Target, the bacterial SMC-Scp complex subunit ScpB: MSLKSIIESLFFVSNKPFSIKKLSQILKIEEEKIKEKIQELIKEYDNPDKGITIIKKESEYQMATNPQNTTIIQNFLKEETMGELTKPSLETLAIIAYRGPITKPELEQIRGINCSLILRNLLIKGLIETRENTKLNQISYIITFDFMRYLGINDIKNLPDYEKLSKNKSLDDFLKN

Starting minibinder: DYFDDLFSEVSYFAGRRGATWDDLDEPIERAARRLPGRQARRLRREYEKIKRRNGGSRIVSPADLLEILFLIIILRRQ

In silico complex, binder last:
Amino acid sequence: MSLKSIIESLFFVSNKPFSIKKLSQILKIEEEKIKEKIQELIKEYDNPDKGITIIKKESEYQMATNPQNTTIIQNFLKEETMGELTKPSLETLAIIAYRGPITKPELEQIRGINCSLILRNLLIKGLIETRENTKLNQISYIITFDFMRYLGINDIKNLPDYEKLSKNKSLDDFLKN
Amino acid sequence: DYFDDLFSEVSYFAGRRGATWDDLDEPIERAARRLPGRQARRLRREYEKIKRRNGGSRIVSPADLLEILFLIIILRRQ
Repeated sequence: MSLKSIIESLFFVSNKPFSIKKLSQILKIEEEKIKEKIQELIKEYDNPDKGITIIKKESEYQMATNPQNTTIIQNFLKEETMGELTKPSLETLAIIAYRGPITKPELEQIRGINCSLILRNLLIKGLIETRENTKLNQISYIITFDFMRYLGINDIKNLPDYEKLSKNKSLDDFLKN
Repeated sequence: DYFDDLFSEVSYFAGRRGATWDDLDEPIERAARRLPGRQARRLRREYEKIKRRNGGSRIVSPADLLEILFLIIILRRQ
């Protein structure tokens, strides 16, 4: 049983980066040996013919797709994420992206239809999530971090023209509150 | 006076395979014809700005599609 093989499997299955200390704690092996095997793996994956690489950020390591393939992978993920959305769901998603946090009644005012099924489906797909305001006893909706990553942004304010569009006076007046 | 799903269908369909700006030109014009003259001119103007901002890329990003859809939504309310 190879320590290098085990570390490789952990990188493959994990959705989070690992530090050498964390791997040492998990495997109960000294950090210097872990570091040595990680360096061997990095060298083995340092190959433009490989679709997978190991990246280092500060003191942490993670397996990721090779950056040279980014465009194709992003296009593929776009099709997987958006391919099953109905047209009303896509419109609702656009409203939540620019006006979130937003409540179901506010969404229904804008769209003019019941949004219960639409919201359920978007929640199941992991594109939106709820936010509870316990002071107001209200449930509102925002887009998820995973959906923002799909859009290529890491902050909602990085949506195109966010400042201008998210503060539209006409829509604020329509919602009236 | 909401837009039917026609525009959303085309944009959604186009977005599945990396829709091009050429794919969106006709749906946007159909949407503009359903708006009052002032809002129609604004939609056409903003759409062209979004196209230019992308530096000649043929492919519409998902974020740009969301912006365009949201723009149509707010213009209907004016």

All structures and binding effects described here come from computation, and only experiments could confirm them.

## Variant 1: R17G

R17G, in a binder loop, leaves computed binding about the same. The arginine only grazes the target's E79, and glycine makes no lasting contact, so this side chain appears to contribute little. The starting design remains the parent sequence, the best design so far and the basis for the next mutation.

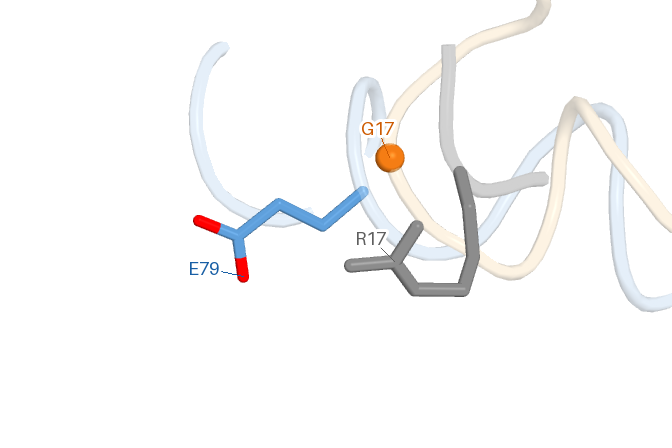
R17G near the target's E79, with the old side chain in gray, the new one in orange and target residues in blue. Each close-up shows one of several predicted models, with close polar atoms joined by dashes; the text counts only contacts that most of the models share.

## Variant 2: I74R

With I74R, in the binder's helix 4, computed binding goes down sharply. The isoleucine rests against the target's N168, whereas the arginine variant cannot be placed on the target with confidence. A long, positively charged side chain may fit poorly where a compact hydrophobic one sits. I74 stays.

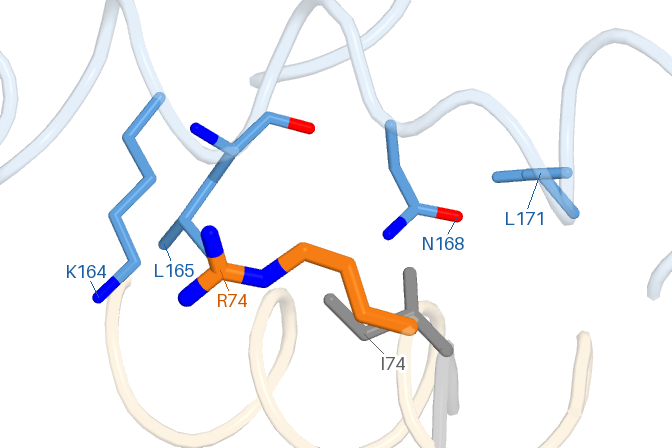
I74R overlaid on the parent complex, with target residues K164, L165, N168 and L171.

## Variant 3: Q78E

Q78E, at the binder's C-terminus, is predicted to be tolerated, without a gain. Glutamine only brushes the target's N168 and S170, while glutamate hydrogen bonds to N168 and lies against S170. Elsewhere, the binder's R53 loses its salt bridge to the target's D161, and the binder's E67 loses contact with the same residue. These changes may offset each other, and the mutation is not kept.

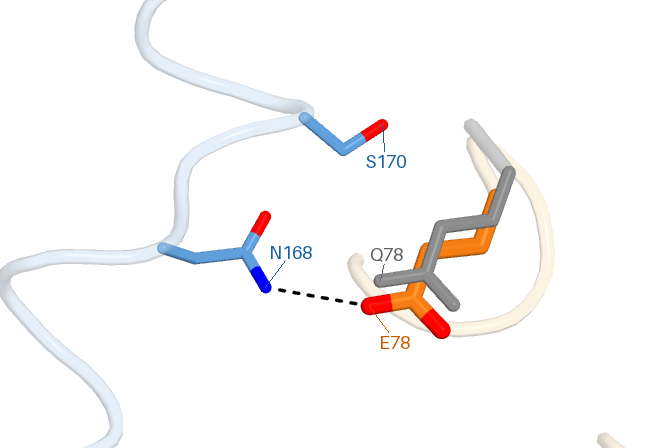
Q78E beside the target's N168 and S170.

## Variant 4: E67N

The helix 4 variant E67N is predicted to bind much more weakly. The glutamate lies against the target's P160, D161 and L165, despite sharing a negative charge with D161. Asparagine removes that like-charge pairing, yet the modelled complex becomes uncertain. The longer side chain's packing may matter more than the repulsion, although length and charge change together here. The parent sequence keeps E67.

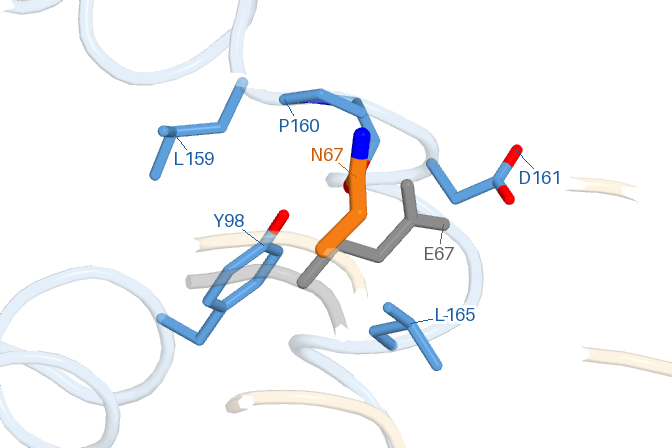
E67N overlaid on the parent complex, with target residues Y98, L159, P160, D161 and L165.

## Variant 5: R16M

Computed binding hardly moves with the loop mutation R16M. Neither arginine nor methionine holds a contact with the target, which probably explains why exchanging a charged side chain for a hydrophobic one matters so little. The parent sequence is unchanged.

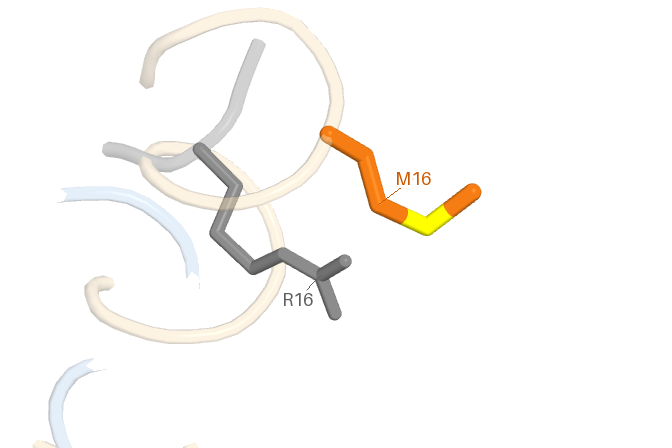
R16M with the old binder overlaid on the new complex, and no target residue near enough to draw.

## Variant 6: L66V

L66V, in helix 4, is predicted to be severely damaging. Leucine nestles against the target's A94 and L151, and with valine no reliable binding arrangement emerges. Valine is also hydrophobic but is a carbon shorter, so it may not reach far enough into this nonpolar patch. The mutation is dropped.

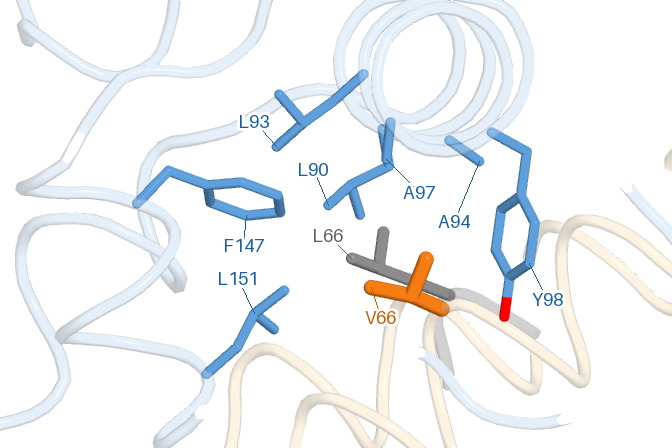
L66V among the target's L90, L93, A94, A97, Y98, F147 and L151.

## Variant 7: L66I

L66I, at the same position, leaves computed binding essentially level. Isoleucine keeps the contact with the target's A94 and meets Y98 and F147 in place of L151. It branches next to the backbone as valine does but matches leucine in size, which suggests that valine's problem is lost bulk more than branching. With nothing gained, L66 stays.

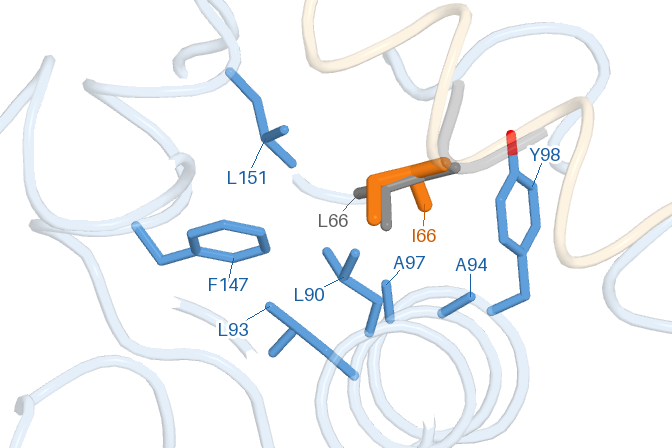
L66I with the target's A94, Y98, F147, L151 and their neighbors.

## Variant 8: F70Y

Computed binding goes up with F70Y, in helix 4. Phenylalanine sits among the target's A94, I95, Y98, R99, L165 and L171. Tyrosine keeps these contacts apart from L171 and adds a hydrogen bond to R99. The site has hydrophobic walls and a polar group within reach, so it plausibly suits an aromatic ring tipped with a hydroxyl. This variant becomes the parent sequence.

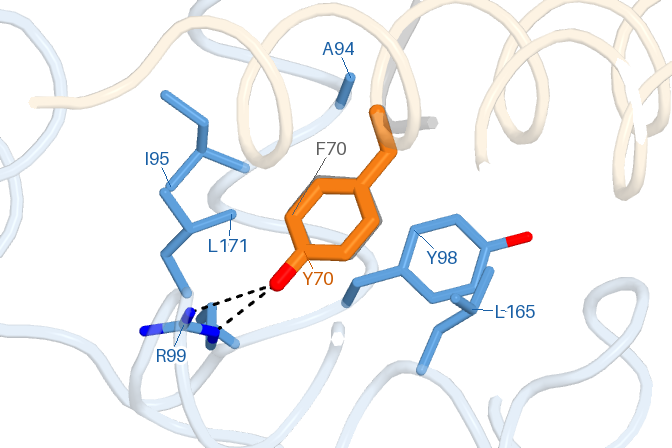
F70Y surrounded by the target's A94, I95, Y98, R99, L165 and L171.

## Variant 9: R77H

R77H, near the end of helix 4, is predicted to bind more weakly. In the current parent, arginine touches the target's I110 and lies near the like-charged R99. Histidine keeps the I110 contact, hydrogen bonds to that residue's backbone and avoids the charge pairing. These changes look favorable, so the contacts do not explain the loss. R77 is retained.

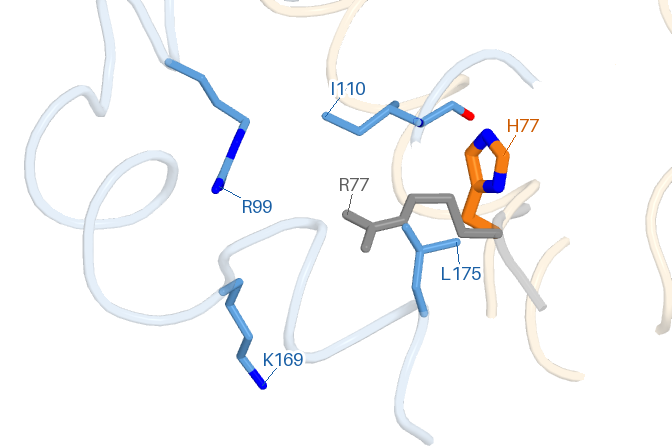
R77H with target residues R99, I110, K169 and L175.

## Variant 10: Y70A

Y70A brings computed binding down steeply. Alanine removes both the ring that lies against the target's A94, I95, Y98, R99 and L165 and the hydroxyl that can bond to R99, and the binder's placement becomes uncertain. Since phenylalanine also supports the modelled complex, the missing ring is the likely cause. The parent sequence keeps Y70.

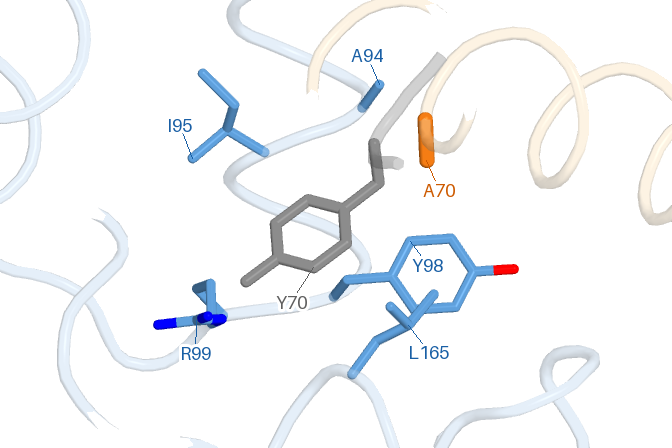
Y70A facing the target's A94, I95, Y98, R99 and L165.

## Variant 11: S8T

In helix 1, S8T is predicted to be neutral. Serine and threonine both make only glancing contact with the target's K87. The extra methyl group seems to find nothing useful at this edge of the interface, and the mutation is not carried forward.

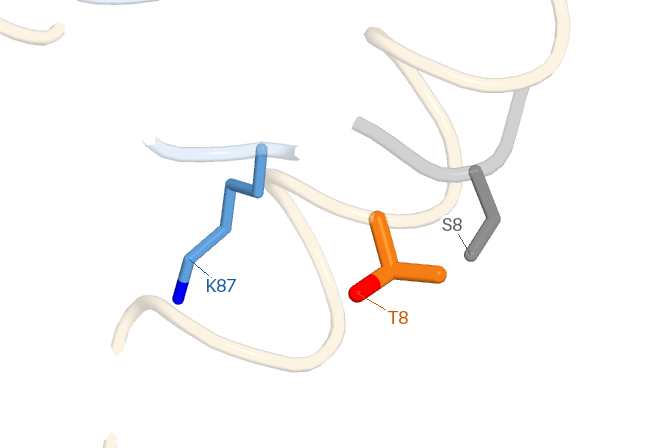
S8T next to the target's K87.

## Variant 12: R38Q

The helix 3 variant R38Q is predicted to bind about as well as the parent sequence. Both side chains lean on the target's L175, so that contact does not seem to need a charge. Elsewhere, the binder's R42 gains a hydrogen bond to the L175 backbone and its P62 meets the target's L151, while its R77 loses contact with I110. The reshuffling brings no clear benefit, and R38 stays.

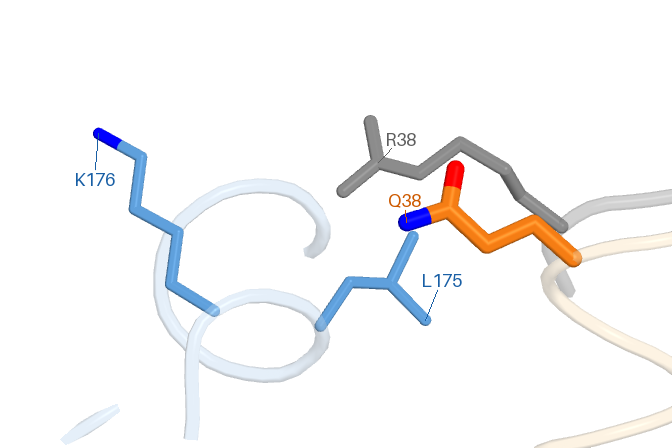
R38Q beside the target's L175 and K176.

## Variant 13: I73R

I73R, in helix 4, is predicted to be highly damaging. Isoleucine fits against the target's E91 and I95, and the arginine variant yields no dependable model of the complex. Although arginine could in principle pair with E91, the result suggests that this spot needs compact hydrophobic packing more than a complementary charge. The mutation is discarded.

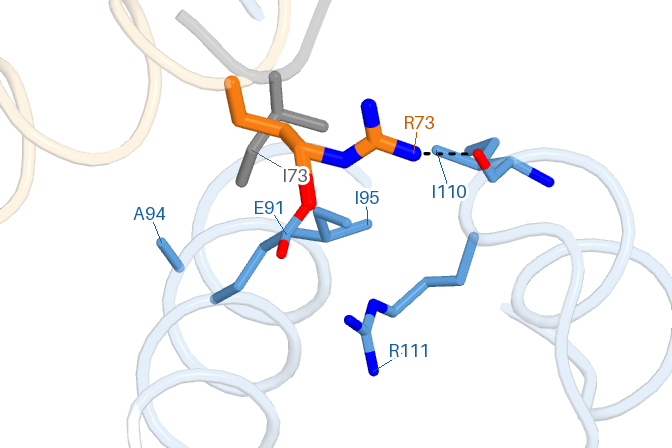
I73R among the target's E91, A94, I95, I110 and R111.

## Variant 14: A14F

With the loop mutation A14F, the binder is predicted to bind more tightly. Alanine scarcely reaches the target's Y150, whereas phenylalanine settles against M82, L90, F147 and Y150. The backbone of the binder's neighboring G15 also gains a hydrogen bond to Y150, and its P62 picks up the target's L151. The ring appears to cover a hydrophobic patch that alanine leaves unused. A14F joins F70Y in the parent sequence.

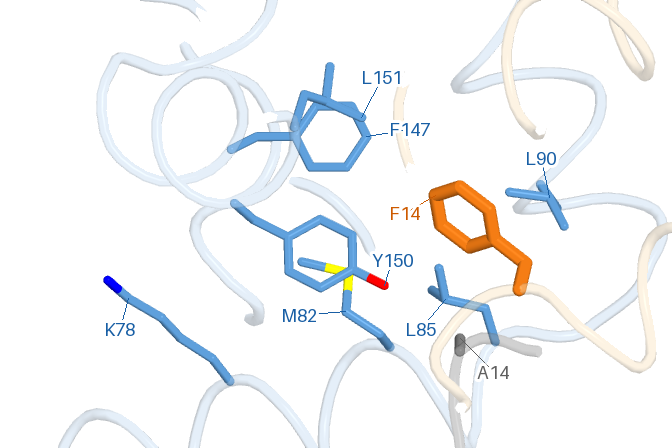
A14F with the target's M82, L90, F147, Y150 and nearby residues.

## Variant 15: F7Q

Computed binding goes down with F7Q, in helix 1. Phenylalanine spans the target's K87, L90 and E91, while glutamine keeps only K87, adding a hydrogen bond to its backbone. Other contacts shift too: the binder loses those from F14 to F147, G15 to Y150 and Y70 to L171. Its R38 and Q39 now touch the target's L175 and L171, and its R42 approaches the like-charged K164. The F7 ring may help seat the binder in a way a polar side chain cannot, and it is retained.

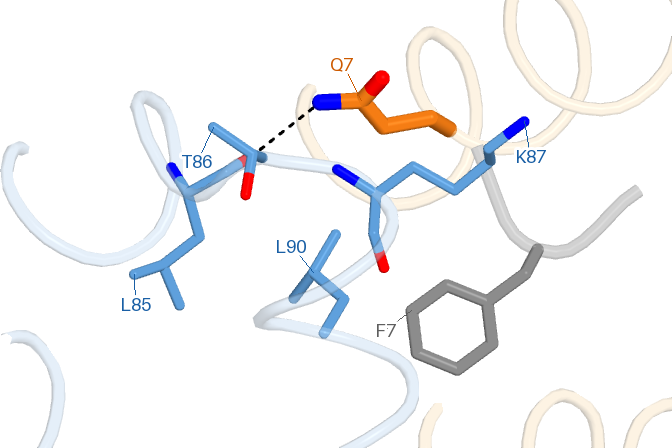
F7Q with the old binder overlaid on the new complex, showing target residues L85, T86, K87 and L90.

## Variant 16: L66E

L66E is predicted to bind far more weakly. In the current parent, leucine is tucked against the target's A94, F147 and L151, and with glutamate the complex can no longer be modelled with confidence. Burying a carboxylate among nonpolar side chains strips away its water without offering a partner, which probably accounts for the loss. The parent sequence is unchanged.

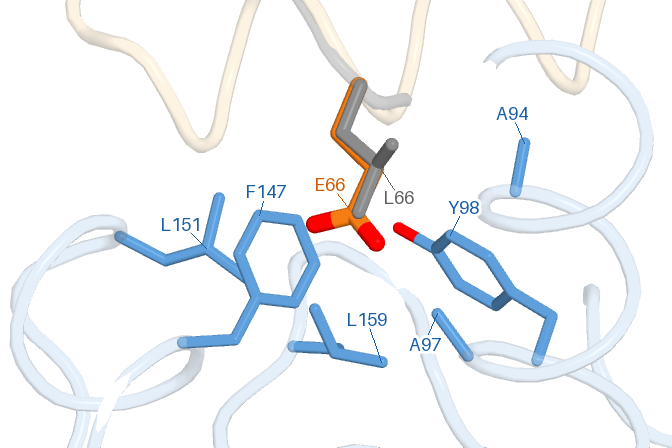
L66E overlaid on the parent complex, with target residues A94, A97, Y98, F147, L151 and L159.

## Variant 17: L66Y

For L66Y, computed binding goes down by a large margin. Tyrosine keeps leucine's contacts with the target's A94, F147 and L151, adds L93 and A97, and hydrogen bonds to the backbone of L93 and A94. The binder's R53 and E67 also regain their interactions with the target's D161. These added contacts do not account for the result. One inference that fits valine, isoleucine, glutamate and tyrosine alike is that the pocket favors a nonpolar side chain close to leucine's size. L66 stays.

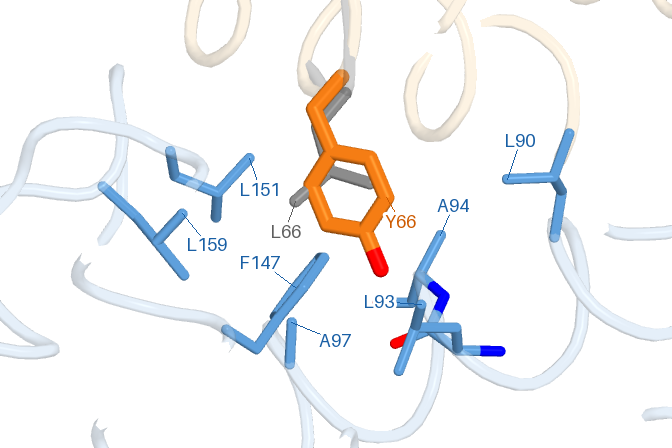
L66Y among the target's L90, L93, A94, A97, F147, L151 and L159.

## Variant 18: K49R

K49R, in helix 3, is predicted to be advantageous. Lysine sits near the target's like-charged K164 with no salt bridge to compensate. Arginine remains near K164 but forms a salt bridge with the target's D161, probably helped by its longer reach and broad guanidinium group. The binder's R53 also regains its salt bridge to D161, and E67 touches D161 again. Those last changes also appear with L66Y, so they seem insufficient on their own. K49R is kept.

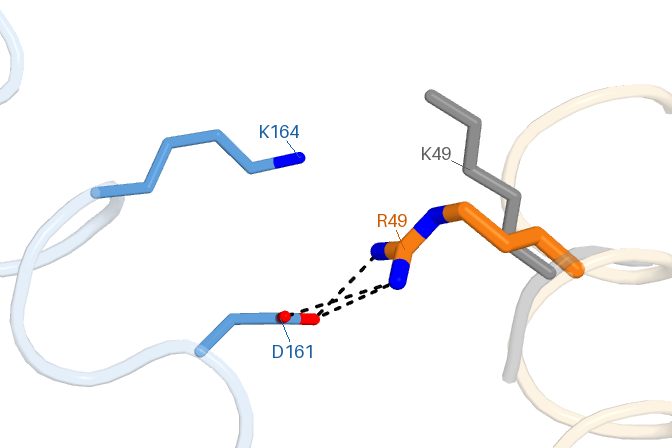
K49R with the target's D161 and K164.

## Final sequence

The best design overall carries A14F, K49R and F70Y: DYFDDLFSEVSYFFGRRGATWDDLDEPIERAARRLPGRQARRLRREYERIKRRNGGSRIVSPADLLEILYLIIILRRQ

It is predicted to bind much more tightly than the starting design, and its interface is modelled with confidence.

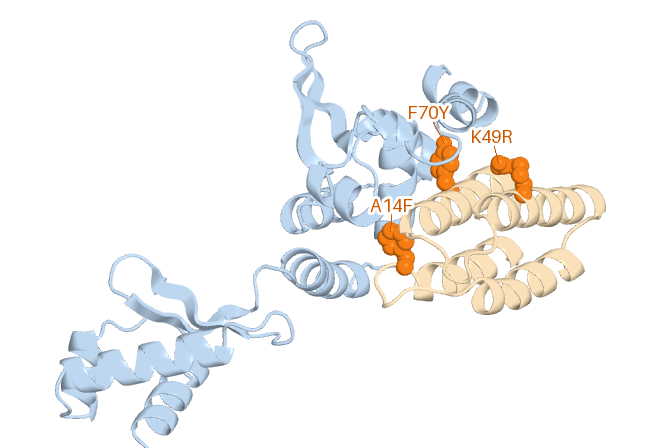
The final complex, with the target in pale blue, the binder in pale orange and the side chains that differ from the start as orange spheres.

## What the target wants from a binder

The predictions favor a largely hydrophobic face on the binder's helix 4, laid against the target's A94, I95, Y98, F147 and L151. Position 66 calls for leucine or isoleucine, and the smaller, larger and charged replacements tried all fare badly. Position 70 favors an aromatic ring, with tyrosine ahead of phenylalanine. Its hydrogen bond to the target's R99 is absent from the final model, however, so that explanation is tentative. Isoleucine is strongly preferred to arginine at both 73 and 74.

Aromatic residues outside this helix extend the predicted interface. The binder's F7 covers the target's K87, L90 and E91, and F14 lies against L90, F147, Y150 and L151, with the G15 backbone bonded to Y150.

Around this core, the predictions favor long charged side chains. The binder's R49 and R53 pair with the target's D161, E67 lies along P160, D161 and L165, and R77 reaches I110 and F174. In the final model, the binder's D4 and R76 also form salt bridges with the target's K87 and E91, respectively, though neither position is varied. The substitutions tried at binder positions 8, 16, 17, 38 and 78 make little computed difference.

The changes to avoid, on these predictions, are adding charge to the hydrophobic face, removing the rings at 7 or 70, and shortening E67 or R77 merely to relieve a nearby like charge. An extra hydrogen bond is no assurance of better computed binding, as F7Q, L66Y and R77H show.